The target is 3-dehydro-L-gulonate-6-phosphate decarboxylase from Enterobacteriaceae.

Target sequence: MSRPLLQLALDHTSLEAAQRDVALLQDHVDIVEAGTILCLTEGLSAVKALRAQCPEKIIVADWKVADAGETLAQQAFSAGANWMTIICAAPLATVEKGHAVAQSCGGEIQIELFGNWTLDDARDWYRVGVRQAIYHRGRDAQASGQQWGRGGPDAYEGVVRHRP

Starting minibinder sequence: GKKLKYKRKMKDDGFEFEFEFEQDDDGEPELEFKVKDKDGKKFKMPVQVSNKLTLEQIKLAVDEAVKVLKIIAKGNIVNIPLKIVKPWDD

Predicted starting complex, target first:
Amino acid sequence: MSRPLLQLALDHTSLEAAQRDVALLQDHVDIVEAGTILCLTEGLSAVKALRAQCPEKIIVADWKVADAGETLAQQAFSAGANWMTIICAAPLATVEKGHAVAQSCGGEIQIELFGNWTLDDARDWYRVGVRQAIYHRGRDAQASGQQWGRGGPDAYEGVVRHRP
Amino acid sequence: GKKLKYKRKMKDDGFEFEFEFEQDDDGEPELEFKVKDKDGKKFKMPVQVSNKLTLEQIKLAVDEAVKVLKIIAKGNIVNIPLKIVKPWDD
Repeated sequence: MSRPLLQLALDHTSLEAAQRDVALLQDHVDIVEAGTILCLTEGLSAVKALRAQCPEKIIVADWKVADAGETLAQQAFSAGANWMTIICAAPLATVEKGHAVAQSCGGEIQIELFGNWTLDDARDWYRVGVRQAIYHRGRDAQASGQQWGRGGPDAYEGVVRHRP
Repeated sequence: GKKLKYKRKMKDDGFEFEFEFEQDDDGEPELEFKVKDKDGKKFKMPVQVSNKLTLEQIKLAVDEAVKVLKIIAKGNIVNIPLKIVKPWDD
């Protein structure tokens, strides 16, 4: 049984700051993630720069895609990402189209589980070919005490179920 | 439901580290990393988990995570959440 992988999320507002931290930490992790904040601030350059800095790591584009899965996946993977995030609220069609692009280039979709989702959703993602999801605690929930507990204000208690 | 708990303490270079993991059938996994620095100052560093894990997987994940979290804690590095990712089995 293989060990779980370590994914380092870079939620900086500056690519320079993110790359400085990556230089210290990349040898200790399996996956380097261009976080949503970083990508919104720096655009495709965040993904391209991290790919160049870490040629052998798995690169995640944490774009939290909700729509336009084909186009956004094409952009993410062309920029050098191996994985792209899609939020659990996205239509299954969005996940299907993103996954199809990922399949064509050896990439993967990572589902972000926040808000409402069901076991039927997870079964649909698995049927489509998705093989991973991550429980997401919002940045604001994290800041409210720097503690992890039950989901933050945006989490839907009692319906958080994973994989079939 | 069933509840899985795992706790690990260690000391290194004047720092004290503690991992606490809890998981039940109906809730999301909860993992946090507690640090006490050389001056006795305490911090918590939450860690996100991608899937429910077995006890063996938790132990393996903690073994690897401790290495990077020590660097993050000792360097007071911010804005870099750590995630533990286990893709689903076929």

All structures and binding outcomes here are computed predictions, and none has been measured.

Would ordering K52→Q give me a better binder than I have now? No, an equivalent one is predicted. The binder's loop lysine has no stable contact to lose, and glutamine only grazes target H162. The starting design remains the parent sequence.

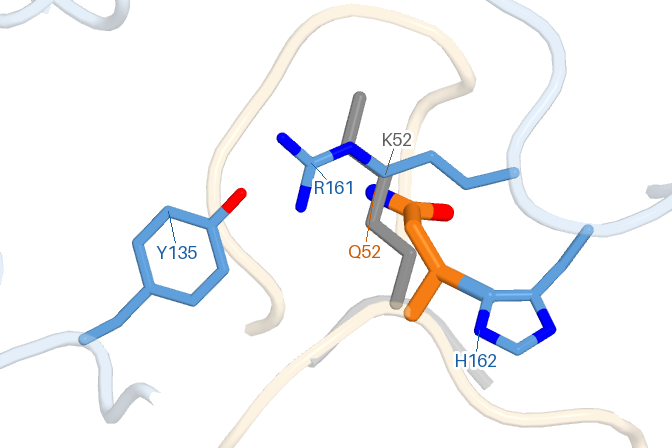
K52→Q near target Y135, R161 and H162, with the old side chain gray, the new one orange and target residues blue. Throughout, dashed lines are the polar contacts of just the one model drawn; a bond that most other predictions lack is treated as absent in the text.

Would P29→M + E30→D + I71→V + V85→A hurt the binder's grip? Yes, predicted binding is far weaker, so the design is dropped. Alanine 85 keeps its backbone bond to target L5 but no longer reaches target Q7, I31 and W83. Methionine 29 loses proline's contacts with target Y135 and R137, and the binder shifts. Either loss could contribute.

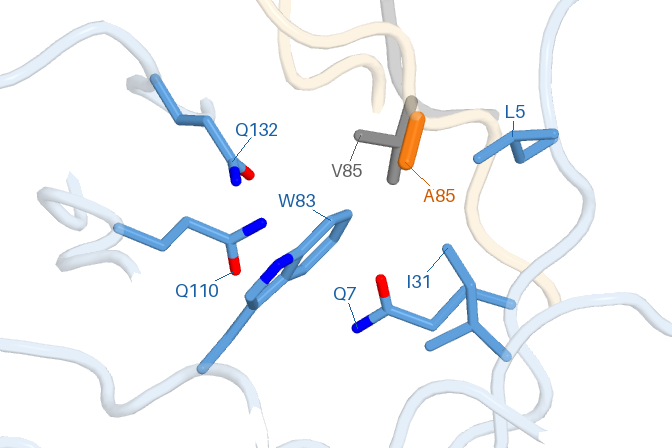
V85→A among target L5, Q7, I31 and W83.

What would you expect from I77→T? Expect roughly unchanged binding. Either loop side chain rests against target D21, a charged neighbor that plausibly tolerates a polar partner. The parent sequence stays.

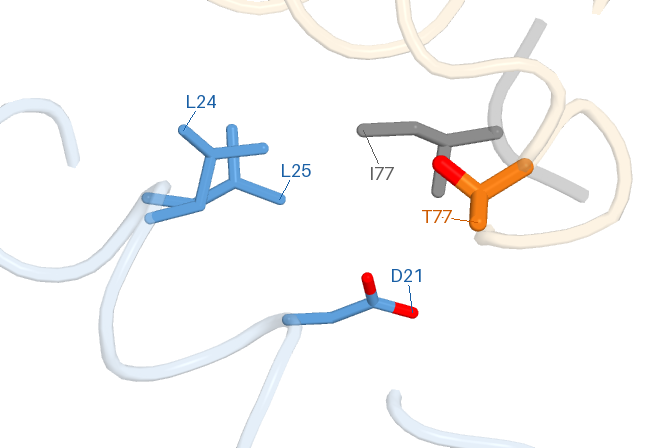
I77→T beside target D21, L24 and L25.

Is D26→A a neutral mutation? Yes, it is predicted to be neutral, and it is not kept. The loop aspartate only brushes target R161, so removing its charge probably costs little.

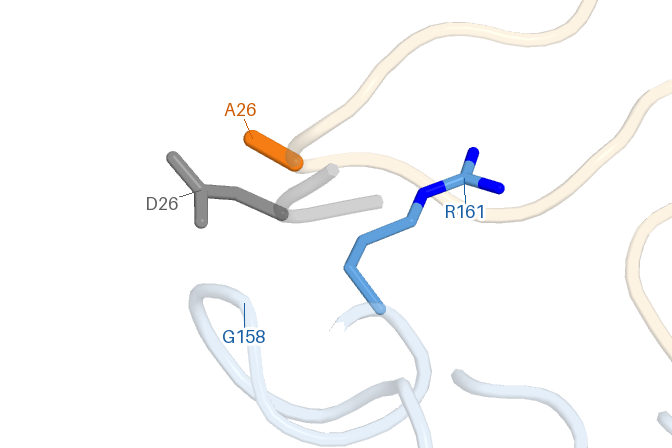
D26→A near target G158 and R161.

Should E28→D + K44→R + V49→K + A61→D count as a gain-of-binding design? No, predicted binding falls sharply, and it is discarded. In the parent sequence, E28 forms a salt bridge with target R137, V49 pairs its backbone with target Y135, and A61 sits against target P4. New charges at 49 and 61 may be disruptive, but the variant cannot be placed reliably, so no contacts confirm this.

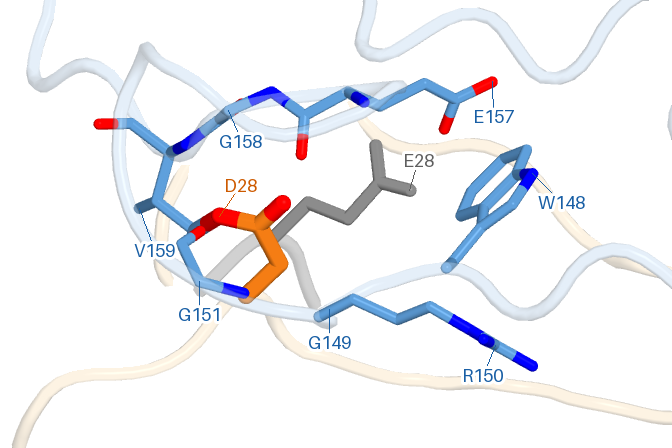
E28→D with target W148, R150 and E157.

Would ordering P81→G give me a better binder? Yes, a better one is predicted, and it becomes the parent sequence. Glycine gives up proline's packing against target A9 and D11 but keeps the backbone hydrogen bond to A9. Elsewhere, binder Q48 gains contact with target I134 and H136. Proline's ring restricts the backbone, so removing it may let this strand pair with less strain.

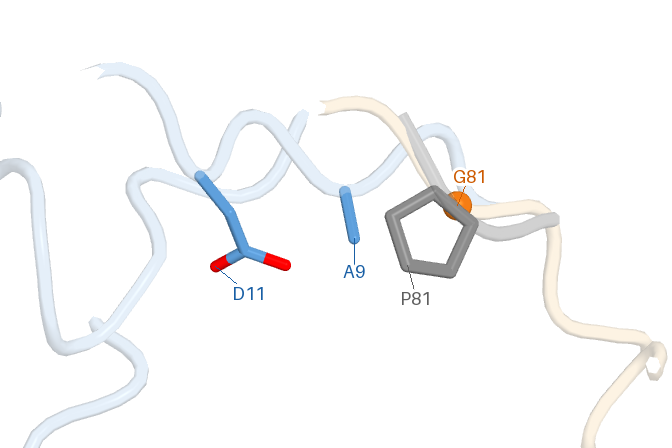
P81→G beside target A9 and D11.

Would I71→T + P87→K weaken the binder's hold? No, binding is expected to hold steady. Lysine 87 reaches from its loop to lie against target W83 and form a salt bridge with target E108, while the smaller threonine on the helix loses target H28. The effects may cancel or both be small, and the parent sequence stands.

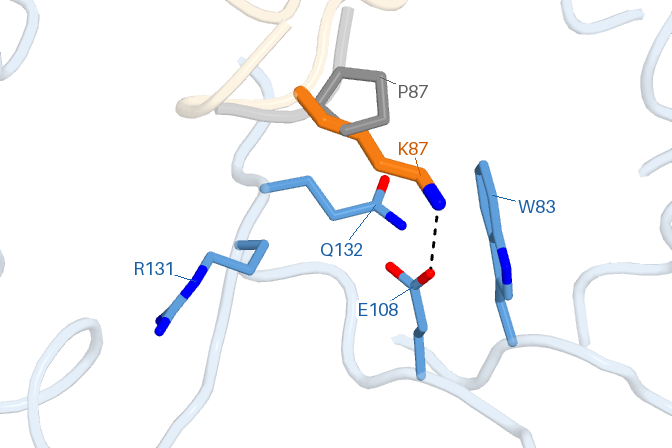
P87→K near target W83, E108 and R131.

What would you expect if E28→Q + E64→Y + L82→M + K86→R were applied? Expect about the same binding. Tyrosine 64 hydrogen-bonds to target R3 and methionine 82 meets target L6, while glutamine 28 keeps target Y135 and arginine 86 stays peripheral. The added contacts bring no clear benefit, and the design is set aside.

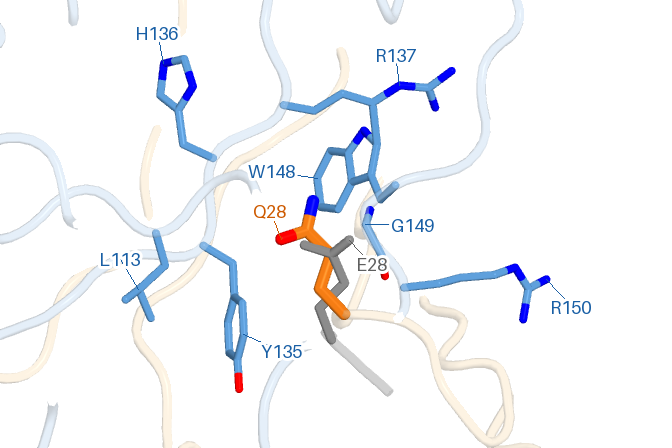
E28→Q near target Y135, R137 and W148.

Is E28→P neutral as far as binding goes? Yes, the prediction is neutral, leaving the parent sequence as it is. Proline keeps the loop against target Y135 and adds target W148, which suggests that this position needs no negative charge.

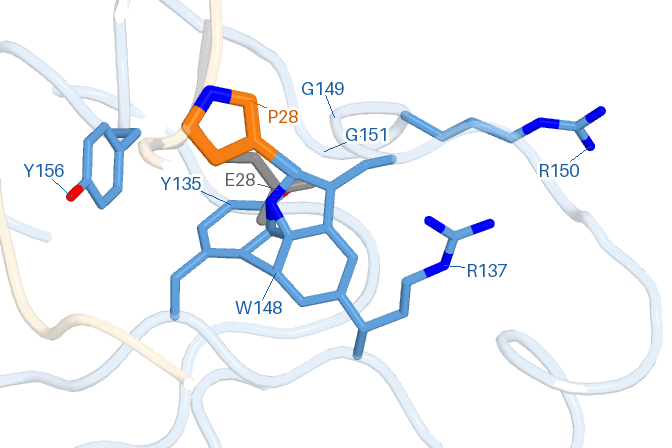
E28→P beside target Y135 and W148.

Should E28→K + E30→R + A61→K + K83→G be considered a gain-of-binding design? No, modelled binding is about level, and it is not adopted. Glycine 83 keeps its backbone bond to target Q7 but loses salt bridges to target E33 and E112, and position 30 loses its bridge to target R137. The binder shifts, and a new bridge from lysine 61 to target D30 may compensate.

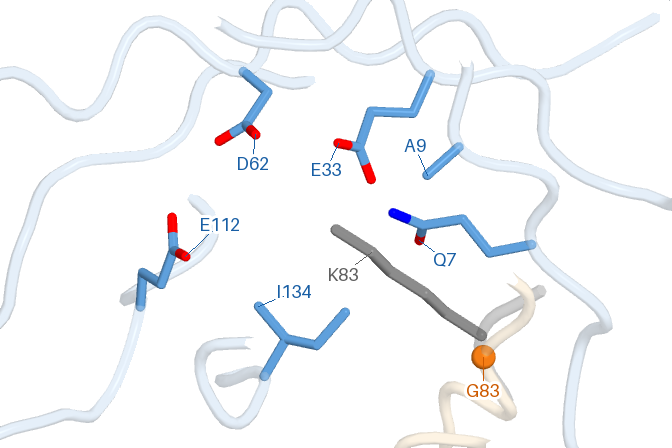
K83→G among target Q7, E33, E112 and I134.

Would ordering D89→G improve on what I have? No, the computed result is equivalent, so D89 stays. This tail aspartate only skims target Y126, leaving glycine little to lose.

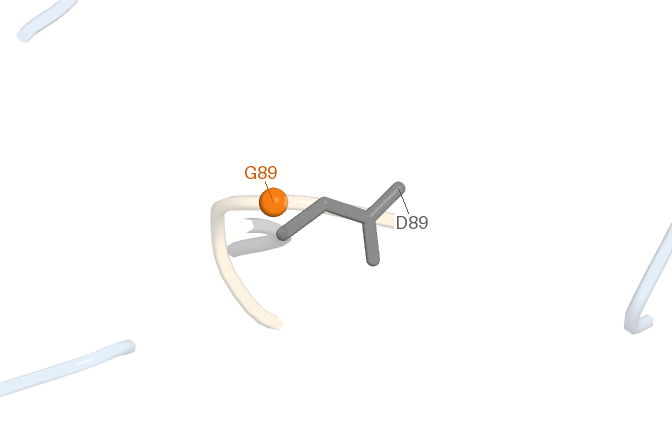
D89→G, with no target residue close enough to draw.

Would D24→N + I77→F + V78→Y + P87→V loosen the grip? No, predicted binding holds. Phenylalanine 77 adds target L24, tyrosine 78 meets target R163, and valine 87 meets target W83 and R131. Against that, position 24 loses its salt bridge to target R150, and the binder shifts. None of these mutations is kept.

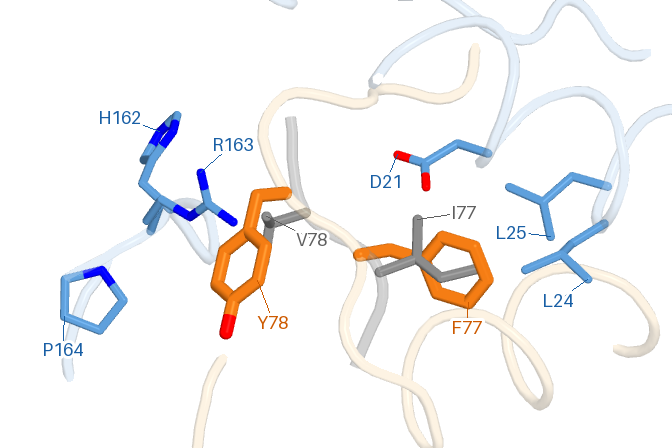
I77→F + V78→Y near target D21, L24, L25 and R163.

What would you expect from L60→M + V85→Y? Expect weaker binding, so the parent sequence stays. Methionine 60 adds target P4, and tyrosine 85 hydrogen-bonds to target Q7 and Q110, yet binder helix residues E64 and A65 lose target L6. The bulky ring may unsettle the neighboring packing, though neither mutation is tested alone.

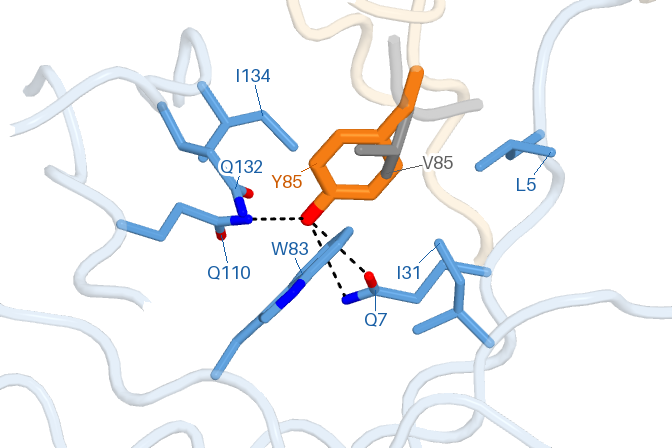
V85→Y among target Q7, I31, W83 and Q110.

Is E28→P + I71→T + V85→I + P87→K a neutral change? No, it is predicted to be beneficial, and all four mutations enter the parent sequence. Isoleucine 85 keeps valine's contacts with target Q7, I31 and W83, and lysine 87 again pairs with target E108. The mutations at 28, 71 and 87 were neutral earlier, which hints that isoleucine's extra carbon fills the site better, but a combined effect is also possible.

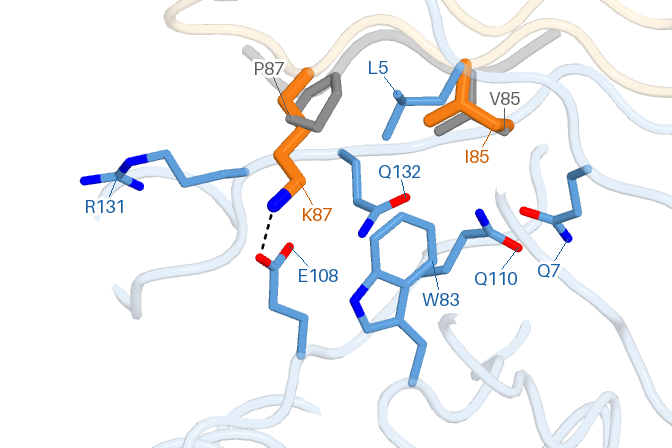
V85→I + P87→K near target Q7, W83 and E108.

Should I80→T count as a gain in binding? No, it is predicted to be neutral and is not carried forward. Threonine loosens the strand's contact with target L8, but it branches like isoleucine and may preserve the strand's shape.

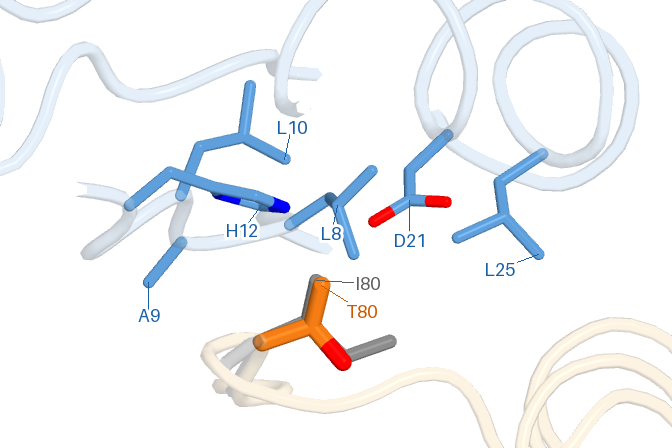
I80→T near target L8, L10 and H12.

Would ordering A65→I + I80→V give me a better binder? Yes, by prediction, and this becomes the parent sequence. Isoleucine 65 offers target L6 more nonpolar surface from the helix, while valine 80 still touches target L8. Binder L82 regains target L8, and binder T71 and I77 reach target L24. Helix and strand may fit the target better together, though neither mutation can take sole credit.

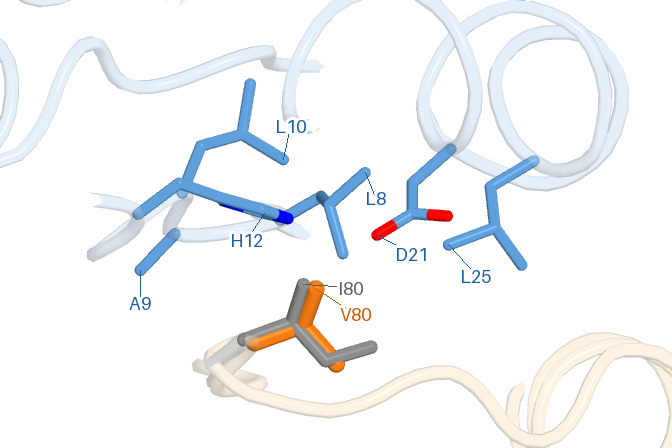
I80→V near target L8, L10 and L25.

Would V49→E + L82→Y hurt the binder's grip? Yes, modelled binding is much weaker, and the design is rejected. Glutamate 49 restores a backbone bond to target Y135, and tyrosine 82 spreads over target L6, L8 and V29, so their contacts do not explain the drop. Binder S50 and L53 do lose target I134 and P4, respectively. A charge or a bulky polar ring may sit poorly in these largely nonpolar surroundings.

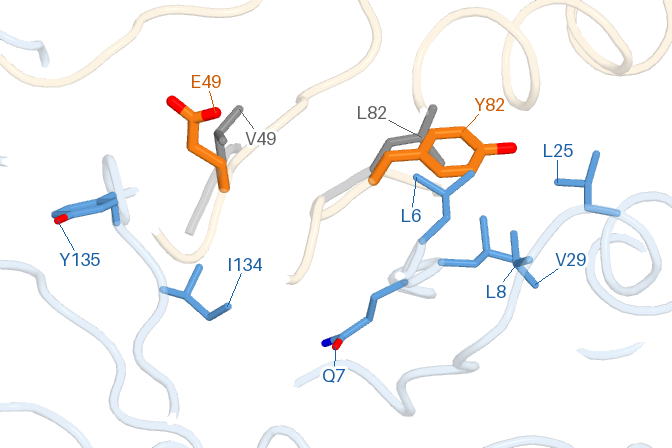
V49→E + L82→Y with target L6, L8, V29 and Y135.

What would you expect from G27→N + F33→V + Q48→T + D90→Q? Expect little change in binding. Threonine 48 loses glutamine's packing against target I134 and its hydrogen bond to the backbone of target Y135, while the other three positions hardly engage the target. Gains elsewhere, such as binder V68 against target L25, may make up the difference. The parent sequence is retained.

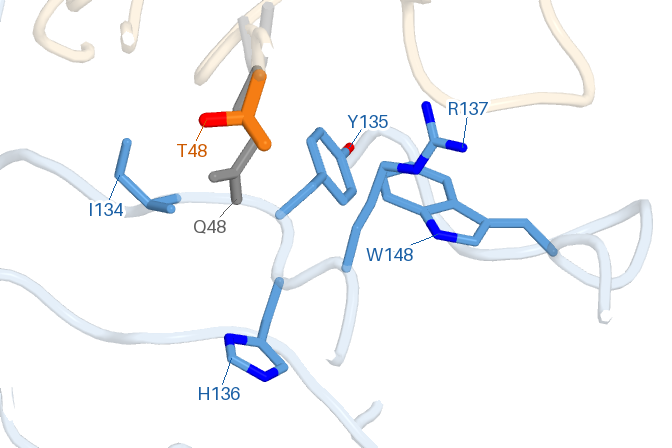
Q48→T beside target I134, Y135 and H136.

The best design carries E28→P + A65→I + I71→T + I80→V + P81→G + V85→I + P87→K and is predicted to bind far better than the start.

Final sequence: GKKLKYKRKMKDDGFEFEFEFEQDDDGPPELEFKVKDKDGKKFKMPVQVSNKLTLEQIKLAVDEIVKVLKTIAKGNIVNVGLKIIKKWDD

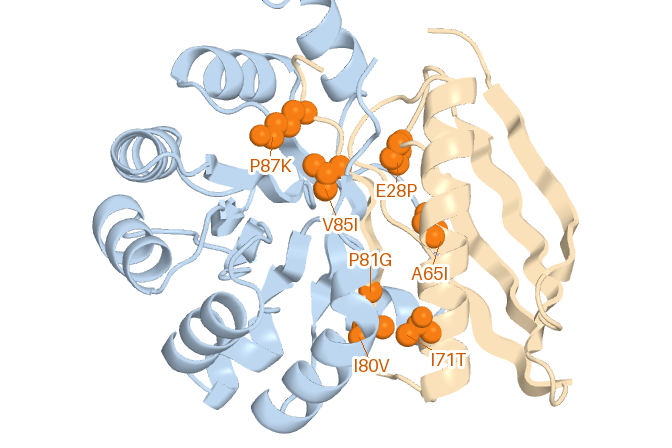
The final complex, with the target pale blue, the binder pale orange and side chains that differ from the start as orange spheres.

Against this target, the predictions favor a binder whose backbone at 79, 81, 83 and 85 pairs with target D11, A9, Q7 and L5, with glycine preferred to proline at 81. They favor medium-sized aliphatic side chains along that strand: V80 and L82 against target L8, and I85 against target I31 and W83. Beside it, the binder's helix presents nonpolar I65 to target L6 and I72 to target L25. Binder W88, never varied, lies across target Y126 and its neighbors.

Binder K83 and K87 complement target E33 and E108, although designs that add or remove such salt bridges can come out level. Loop positions 26, 28, 52, 77 and 89 tolerate the single mutations tried. The predictions disfavor designs with alanine or tyrosine at 85, tyrosine at 82, or a charge at 49, though each of these appears only alongside other mutations.